# Nanobody variants against a RelE/ParE family toxin

The target was a bacterial type II toxin-antitoxin system toxin of the RelE/ParE family.

Target sequence: MHKYTVRIADSVVKKLSKLPTDVENKIVISIESLIHNPRPHGCKKLKARDGYRVRVGDYRIIYQIIDNILTVLVLDIGHRKDIYQ

Starting nanobody, numbered sequentially like the target: QVQLVQSGGGLVQAGGSLRLSCAASVRKFLLSIMGWYRQAPGKQRELVADILFSGSAYYADSGKGRFTISRDNAKNTVYLQMNRLKPEDTAVYYCHADMAALGEPDAWGQGTQVTVSS

The two are predicted to dock like this:
Amino acid sequence: MHKYTVRIADSVVKKLSKLPTDVENKIVISIESLIHNPRPHGCKKLKARDGYRVRVGDYRIIYQIIDNILTVLVLDIGHRKDIYQ
Amino acid sequence: QVQLVQSGGGLVQAGGSLRLSCAASVRKFLLSIMGWYRQAPGKQRELVADILFSGSAYYADSGKGRFTISRDNAKNTVYLQMNRLKPEDTAVYYCHADMAALGEPDAWGQGTQVTVSS
């Protein structure tokens, strides 16, 4: 199984630092799991933009997969009411 | 700039144990891969172990079965428990943070000498 490199947008790092610690921890664990499997069960291809999403509680992680360089780009996180497919 | 502060190390008899600690100065290490490297005189620096935020760990063959890496995320601290030490484990041990996910250069601790006498 190929391992992916994860890259995280600066805006996402900032958003993570503002979350409650328990939520932040769950999101971080979900992001790091993409190192081993960028298309886990429950991921969905986005409808209106390029990329994928995975759910962590009431939050969504928005990311892209660049398979030819084995890279996952984490582009956004947010509450499910603030992020669309 | 990220700072990694190491503690532990020292002189120990073969068969003994030591615990190394490494504290990170800032919480933005949440997606850093933390770990330990070592460098013996005349040799290249080599990976000993690393650990993800979740606690998933990897061990190099040289310490597998004898060394345990662990992480206290509340304290931003990583530990290396080294058991059944051998003279071959004598080296300077360096804490390391892989900051690639954050687009930042890797961070290294100051190093601590571990000496295992026969």

All structures and effects were computed, and none was confirmed by experiment.

## CDR1 and CDR2 at the target helices

Once Leu31 to Phe was introduced in CDR1, the binder was predicted to be neither tighter nor weaker. The ring kept leucine's contacts with target Ile8 and Val28 and exchanged Ile31 for Val13 and Leu16, apparently an even hydrophobic trade. The starting design remained the current lead.

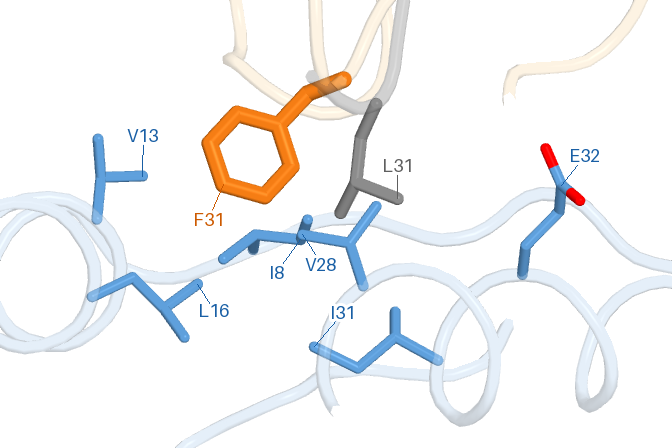
Leu31 to Phe near target Ile8, Val13, Leu16 and Val28, with the old side chain gray, the new one orange and target residues blue. Here and below, any dashes link polar atoms that lie close in one sampled model; the text goes by what most predictions agree on, which may be fewer bonds.

The variant with Leu30 to Tyr in CDR1 and Phe53 to Thr in CDR2 was a far weaker predicted hit than the current lead. Leu30 had rested on target Glu24 and Val28, and Phe53 on Asn25, Val28 and Ile29. The variant could not be placed reliably, and neither mutation could be singled out.

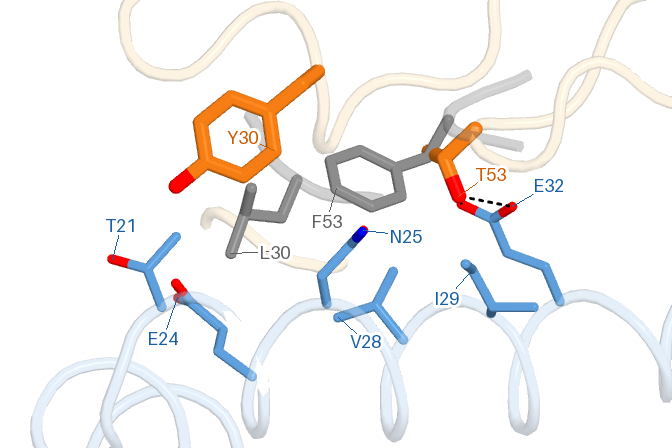
Leu30 to Tyr and Phe53 to Thr near target Glu24, Asn25, Val28 and Ile29.

## CDR3 at the target strand

Ala100 to Leu in CDR3 registered as a large gain for predicted binding and gave the new lead. Alanine had only grazed target Val6 and Arg7, whereas leucine packed against Ile8 and hydrogen-bonded to it backbone to backbone. Binder Ala101 lost its own backbone bond to Ile8, but Leu102 now made one, and Asp98 gained a salt bridge with target Arg7. The larger side chain probably anchored the loop in a better alignment along the strand.

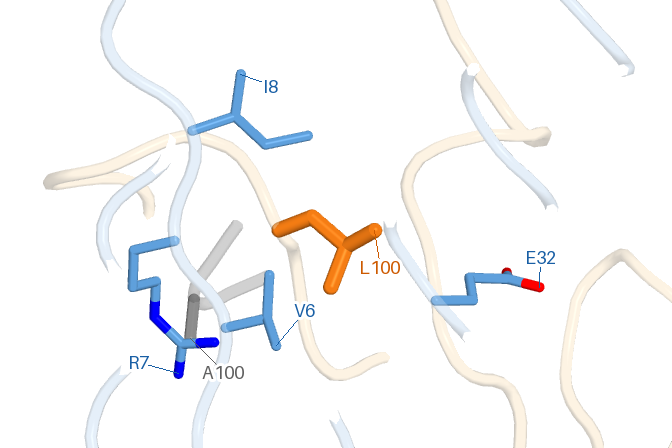
Ala100 to Leu near target Val6, Arg7 and Ile8, with the old binder laid onto the new pose.

With Leu102 to Asp in CDR3, the binder became much weaker in the prediction. Both residues lay against target Arg7 and bonded to the Ile8 backbone, so the contacts did not explain the loss. Aspartate formed no salt bridge with the arginine, and may have been costly to shield from water.

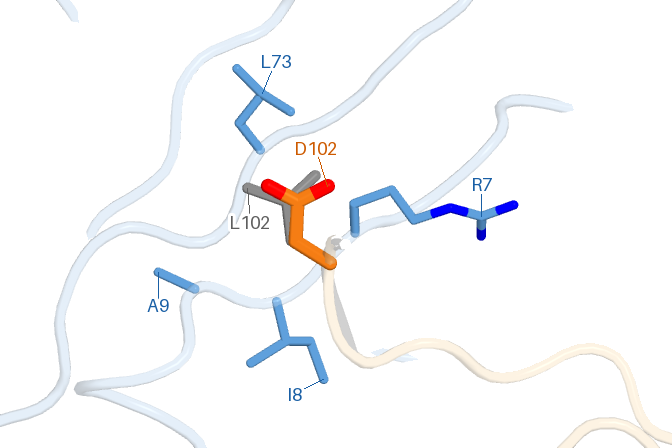
Leu102 to Asp near target Arg7, Ile8, Ala9 and Leu73.

## The helical face and its margins

The binder with Leu31 to Tyr was a predicted hit comparable to the current lead and was not retained. Leucine had touched target Val13 and Val28. Tyrosine left Val13, reached Ile8 and Leu16, and hydrogen-bonded to Glu24, without net benefit.

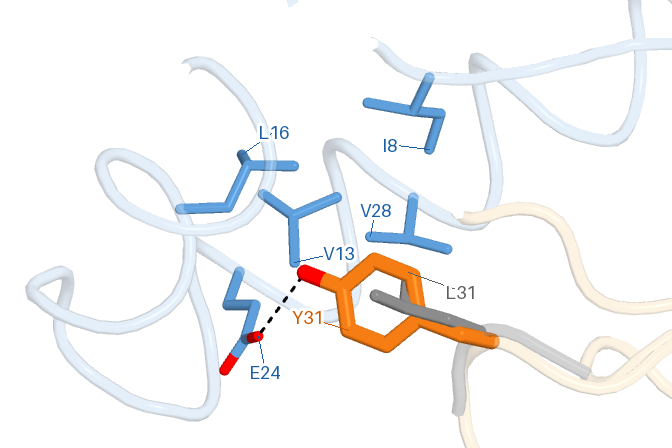
Leu31 to Tyr near target Ile8, Val13, Leu16, Glu24 and Val28.

Leu31 to Tyr together with Asp50 to Glu in CDR2 amounted to a loss for predicted binding. Tyrosine again bonded to target Glu24, and Glu50 preserved the salt bridge with target Lys3, but binder Leu30 lost its packing. Since tyrosine alone had been neutral, the longer acid was the likelier cause.

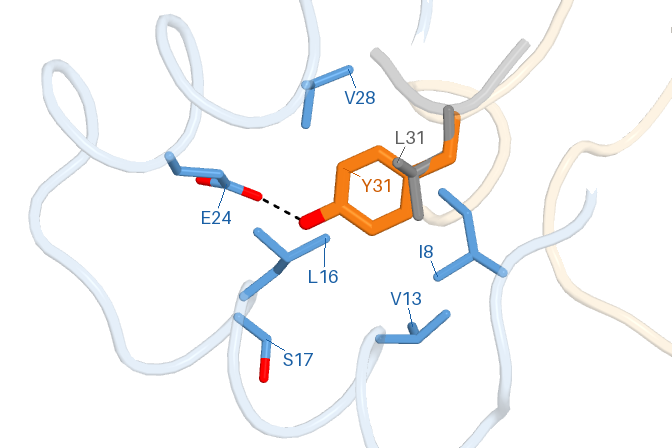
Leu31 to Tyr near target Val13, Leu16, Glu24 and Val28.

Once Leu31 to Val and the CDR2 mutation Tyr58 to Asn were introduced, modelled binding became far weaker. Valine no longer held target Val13 and Val28, and asparagine gave up the contact with target Met1. Both side chains may have been too short, though their effects were not separated.

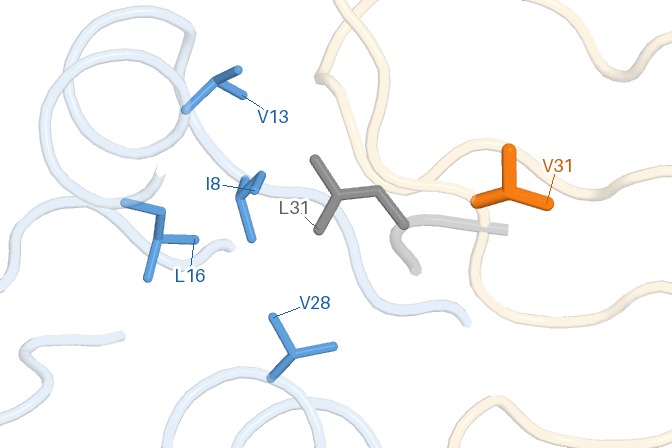
Leu31 to Val near target Ile8, Val13, Leu16 and Val28.

The Phe53 to Asp variant was a far weaker predicted hit than the current lead. Phenylalanine had covered target Asn25 and Ile29 while its backbone bonded to Glu32. No dependable pose emerged with aspartate, which plausibly removed hydrophobic cover and brought negative charge near that glutamate.

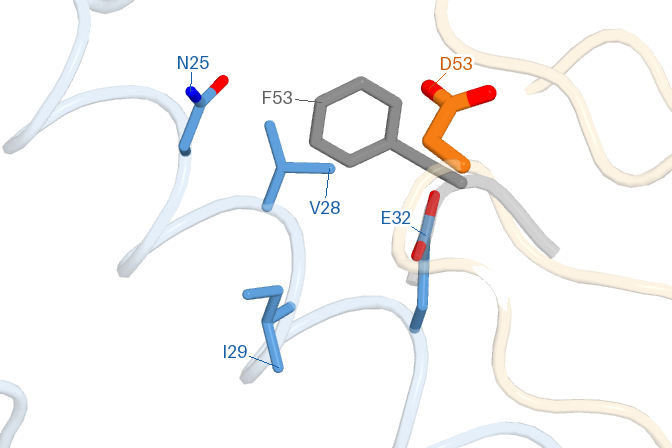
Phe53 to Asp near target Asn25, Val28, Ile29 and Glu32.

Tyr58 to His with Leu102 to Tyr was a large loss for computed binding. Histidine did not maintain the contact with target Met1, while Tyr102 retained those with Arg7 and Ile8. Either the lost packing or the bulkier ring in CDR3 could have been responsible.

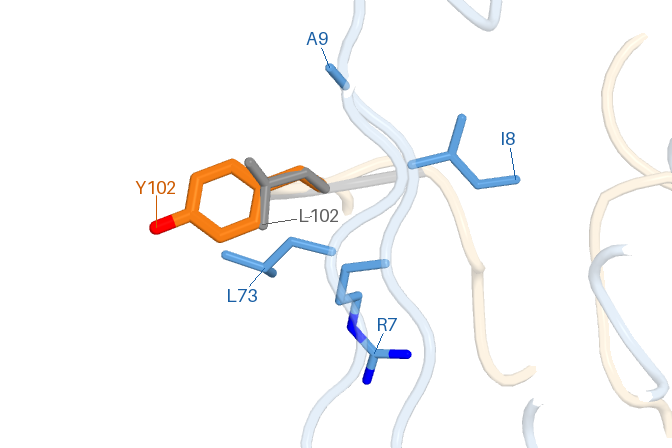
Leu102 to Tyr near target Arg7, Ile8, Ala9 and Leu73.

After Leu30 to Gly, the binder was predicted to be much weaker. Leucine's packing on target Glu24 and Val28 dwindled to a marginal touch on Val28. Removing the side chain probably uncovered this part of the helix and may have loosened CDR1.

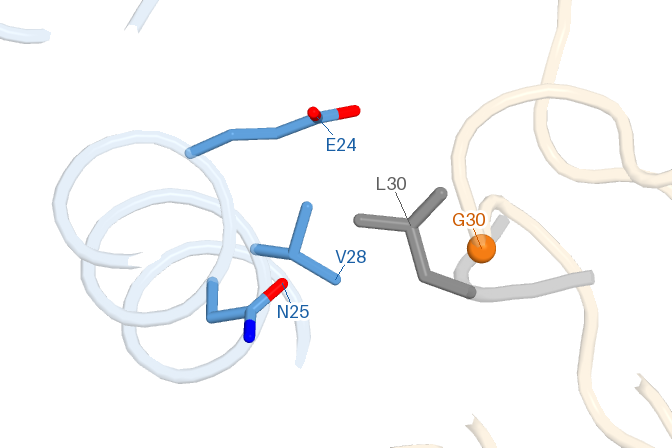
Leu30 to Gly near target Glu24, Asn25 and Val28.

The binder with Asp50 to Ser and Leu52 to Gln, both in CDR2, was a much weaker predicted hit. Serine forfeited the salt bridge with target Lys3, and glutamine traded packing on Glu32 for a hydrogen bond to His36. Binder Leu30 also lost its contacts, and the new bond evidently did not compensate.

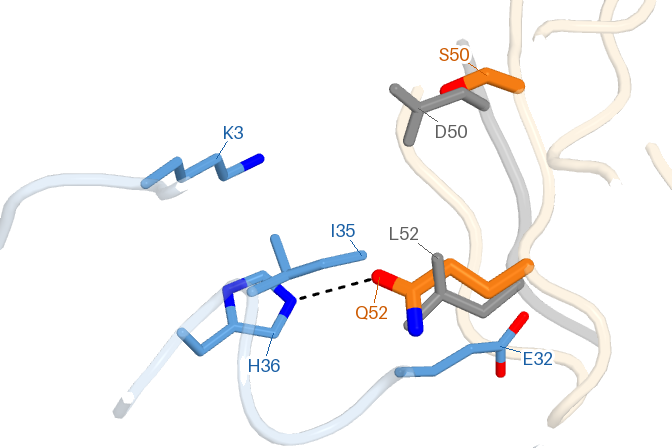
Asp50 to Ser and Leu52 to Gln near target Lys3, Glu32, Ile35 and His36.

Ser32 to Glu in CDR1 came out as a large loss for predicted binding. The serine had sat just within reach of target Glu32, and the variant had no reliable pose. Repulsion between the two acids, or crowding, was a plausible reason.

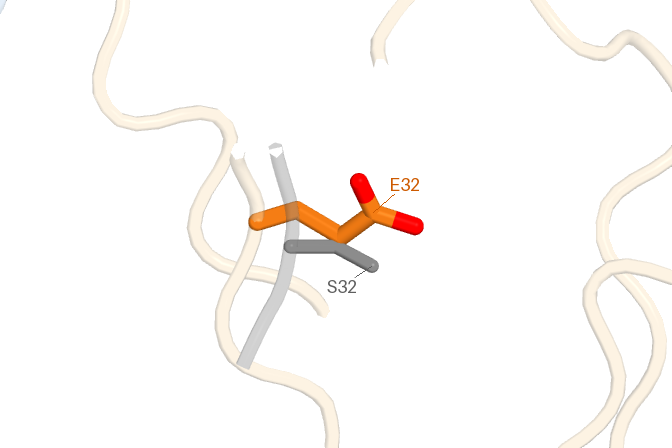
Ser32 to Glu, with no target residue close enough to be drawn.

Once Leu31 to Arg was introduced, the modelled binder became far weaker. Arginine formed a salt bridge with target Glu24 and a hydrogen bond to Asn25, but left Val13, while binder Leu30 lost its packing on Glu24 and Val28. The polar bonds apparently came at the expense of more valuable hydrophobic contacts.

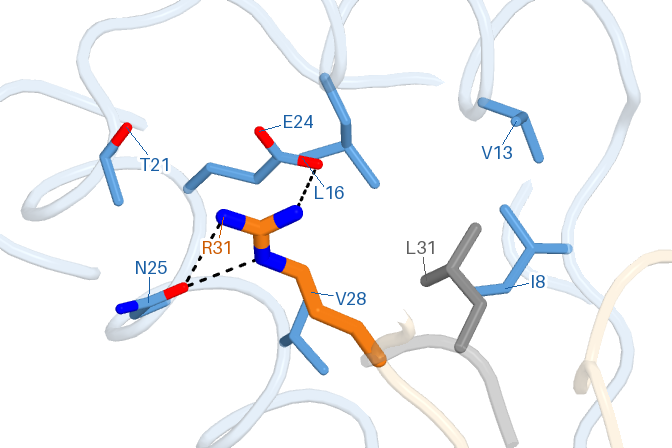
Leu31 to Arg near target Val13, Glu24, Asn25 and Val28.

The Leu30 to Lys variant was a stronger predicted hit and replaced the current lead. Lysine preserved the packing on target Glu24 and Val28, adding a salt bridge with Glu24 and a hydrogen bond to Asn25. Its carbon chain could presumably stand in for leucine, so the polar partners reached by Arg31 were now engaged with binder Leu31 still in place.

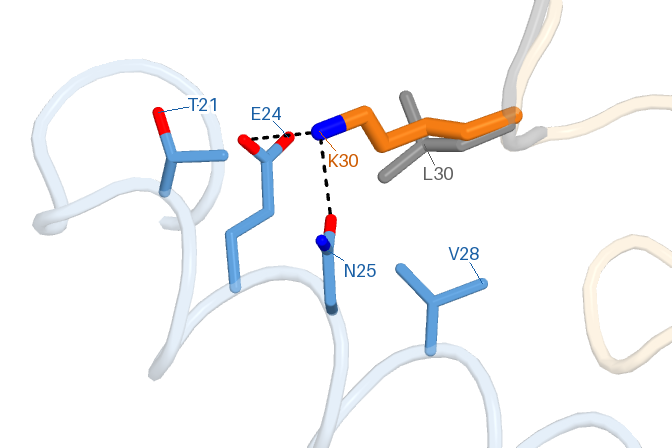
Leu30 to Lys near target Glu24, Asn25 and Val28.

## The strand edge and neighbouring helices

Leu102 to Thr was a large loss for predicted binding. Threonine made only glancing contact with target Arg7 and Val13 and lacked the backbone bond to Ile8, and binder Lys28 lost its salt bridge with target Glu24. As with aspartate, a small polar side chain seemed a poor substitute for leucine.

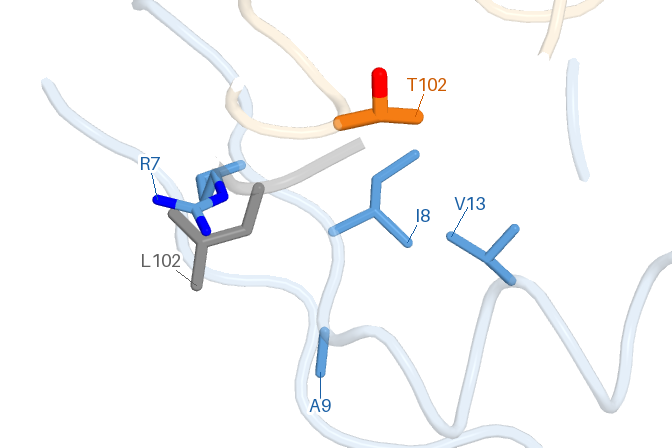
Leu102 to Thr near target Arg7, Ile8, Ala9 and Val13.

With Lys30 to Arg and Leu100 to Ala, the binder became weaker in the prediction. Arginine kept target Asn25 and Val28 but lost the salt bridge with Glu24, while alanine surrendered both the packing and the backbone bond at Ile8. The earlier gain from Leu100 suggested that its reversal contributed, although arginine was never tested alone.

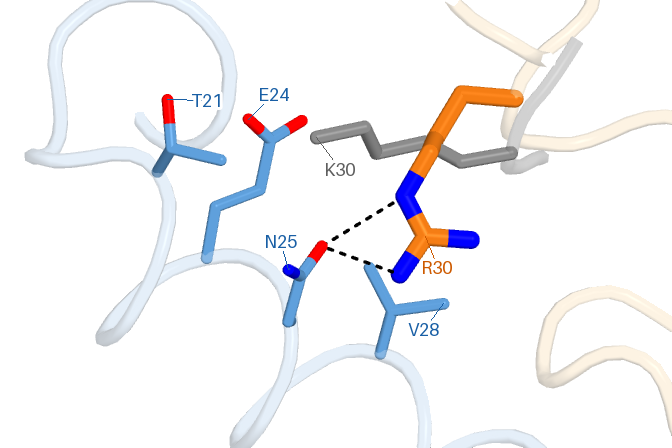
Lys30 to Arg near target Glu24, Asn25 and Val28.

The binder with Ser54 to Asn in CDR2 and Leu102 to Ile was a far weaker predicted hit than the current lead. Asn54 retained the contacts with target Ile29 and Glu32, and Ile102 kept leucine's while adding packing on Ile8 and Ala9. The contacts offered no explanation, and neither mutation was isolated.

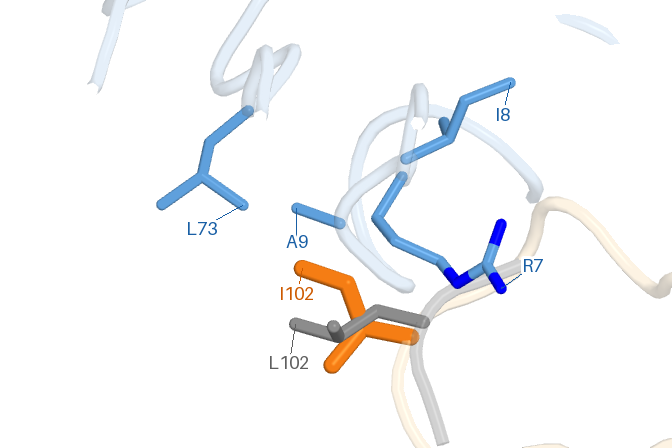
Leu102 to Ile near target Arg7, Ile8, Ala9 and Leu73.

Met99 to Ser with Ala101 to Ile, both in CDR3, counted as a gain for predicted binding and became the current lead. Both original residues had made little contact. Ser99 formed a backbone hydrogen bond with target Arg7, Ile101 packed on Val13, and binder Arg27 gained a salt bridge with target Asp10. The pair probably seated the loop more closely, but the credit could not be divided.

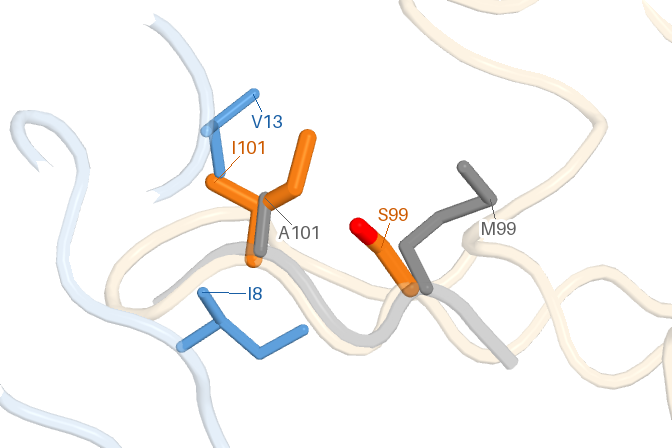
Met99 to Ser and Ala101 to Ile near target Ile8 and Val13.

Once Lys28 to Tyr was introduced in CDR1, predicted binding was essentially unchanged, and the current lead stood. The salt bridge with target Glu24 gave way to a hydrogen bond and packing on Val13, Ser17 and Glu24, while binder Lys30 lost contact with target Val28. These changes appeared to cancel.

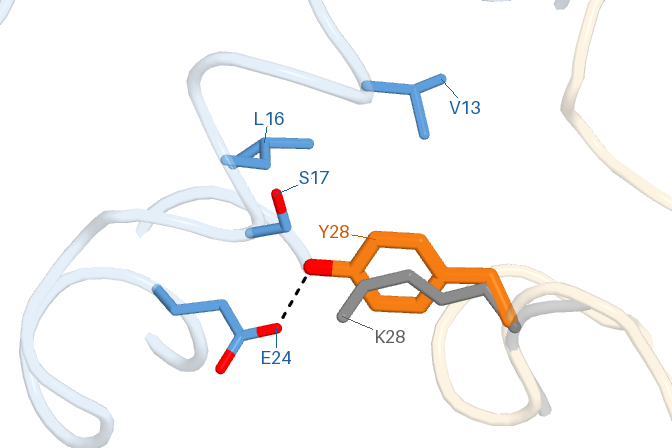
Lys28 to Tyr near target Val13, Leu16, Ser17 and Glu24.

## The interface as a whole

The best design carried Leu30 to Lys, Met99 to Ser, Ala100 to Leu and Ala101 to Ile. Its interface was confidently modelled, and its predicted binding was far better than that of the start.

Final sequence: QVQLVQSGGGLVQAGGSLRLSCAASVRKFKLSIMGWYRQAPGKQRELVADILFSGSAYYADSGKGRFTISRDNAKNTVYLQMNRLKPEDTAVYYCHADSLILGEPDAWGQGTQVTVSS

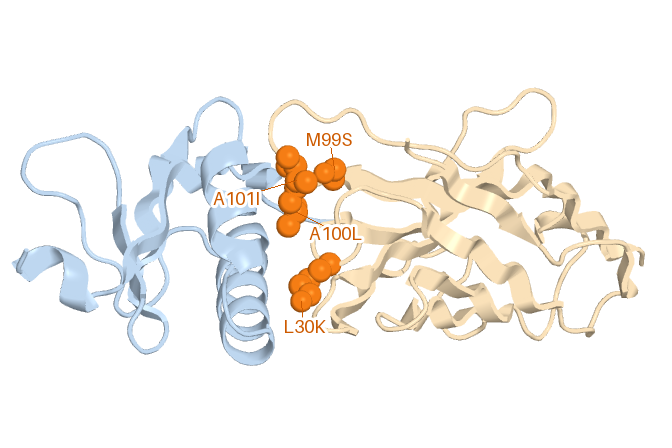
The final complex, with the target pale blue, the binder pale orange and side chains differing from the start as orange spheres.

The predictions favored a CDR3 paired with the target strand, with binder Leu100 and Leu102 bonded to the Ile8 backbone and Asp98 opposite Arg7. Ser99 and Ile101 were favored as a pair. On the helices, they favored a sizeable hydrophobic or aromatic residue at binder position 31 against target Val13 and Val28, lysine at position 30 beside Glu24 and Asn25, and phenylalanine at position 53 over Ile29. Position 28 accepted lysine or tyrosine. Binder Asp50, Leu52, Ser54 and Tyr58 appeared worth keeping, although they were changed only in double variants.

The predictions disfavored acids at binder positions 32 and 53, glycine at 30, arginine at 31, and every variant that replaced Leu102. Added polar bonds were best placed where they left hydrophobic packing intact.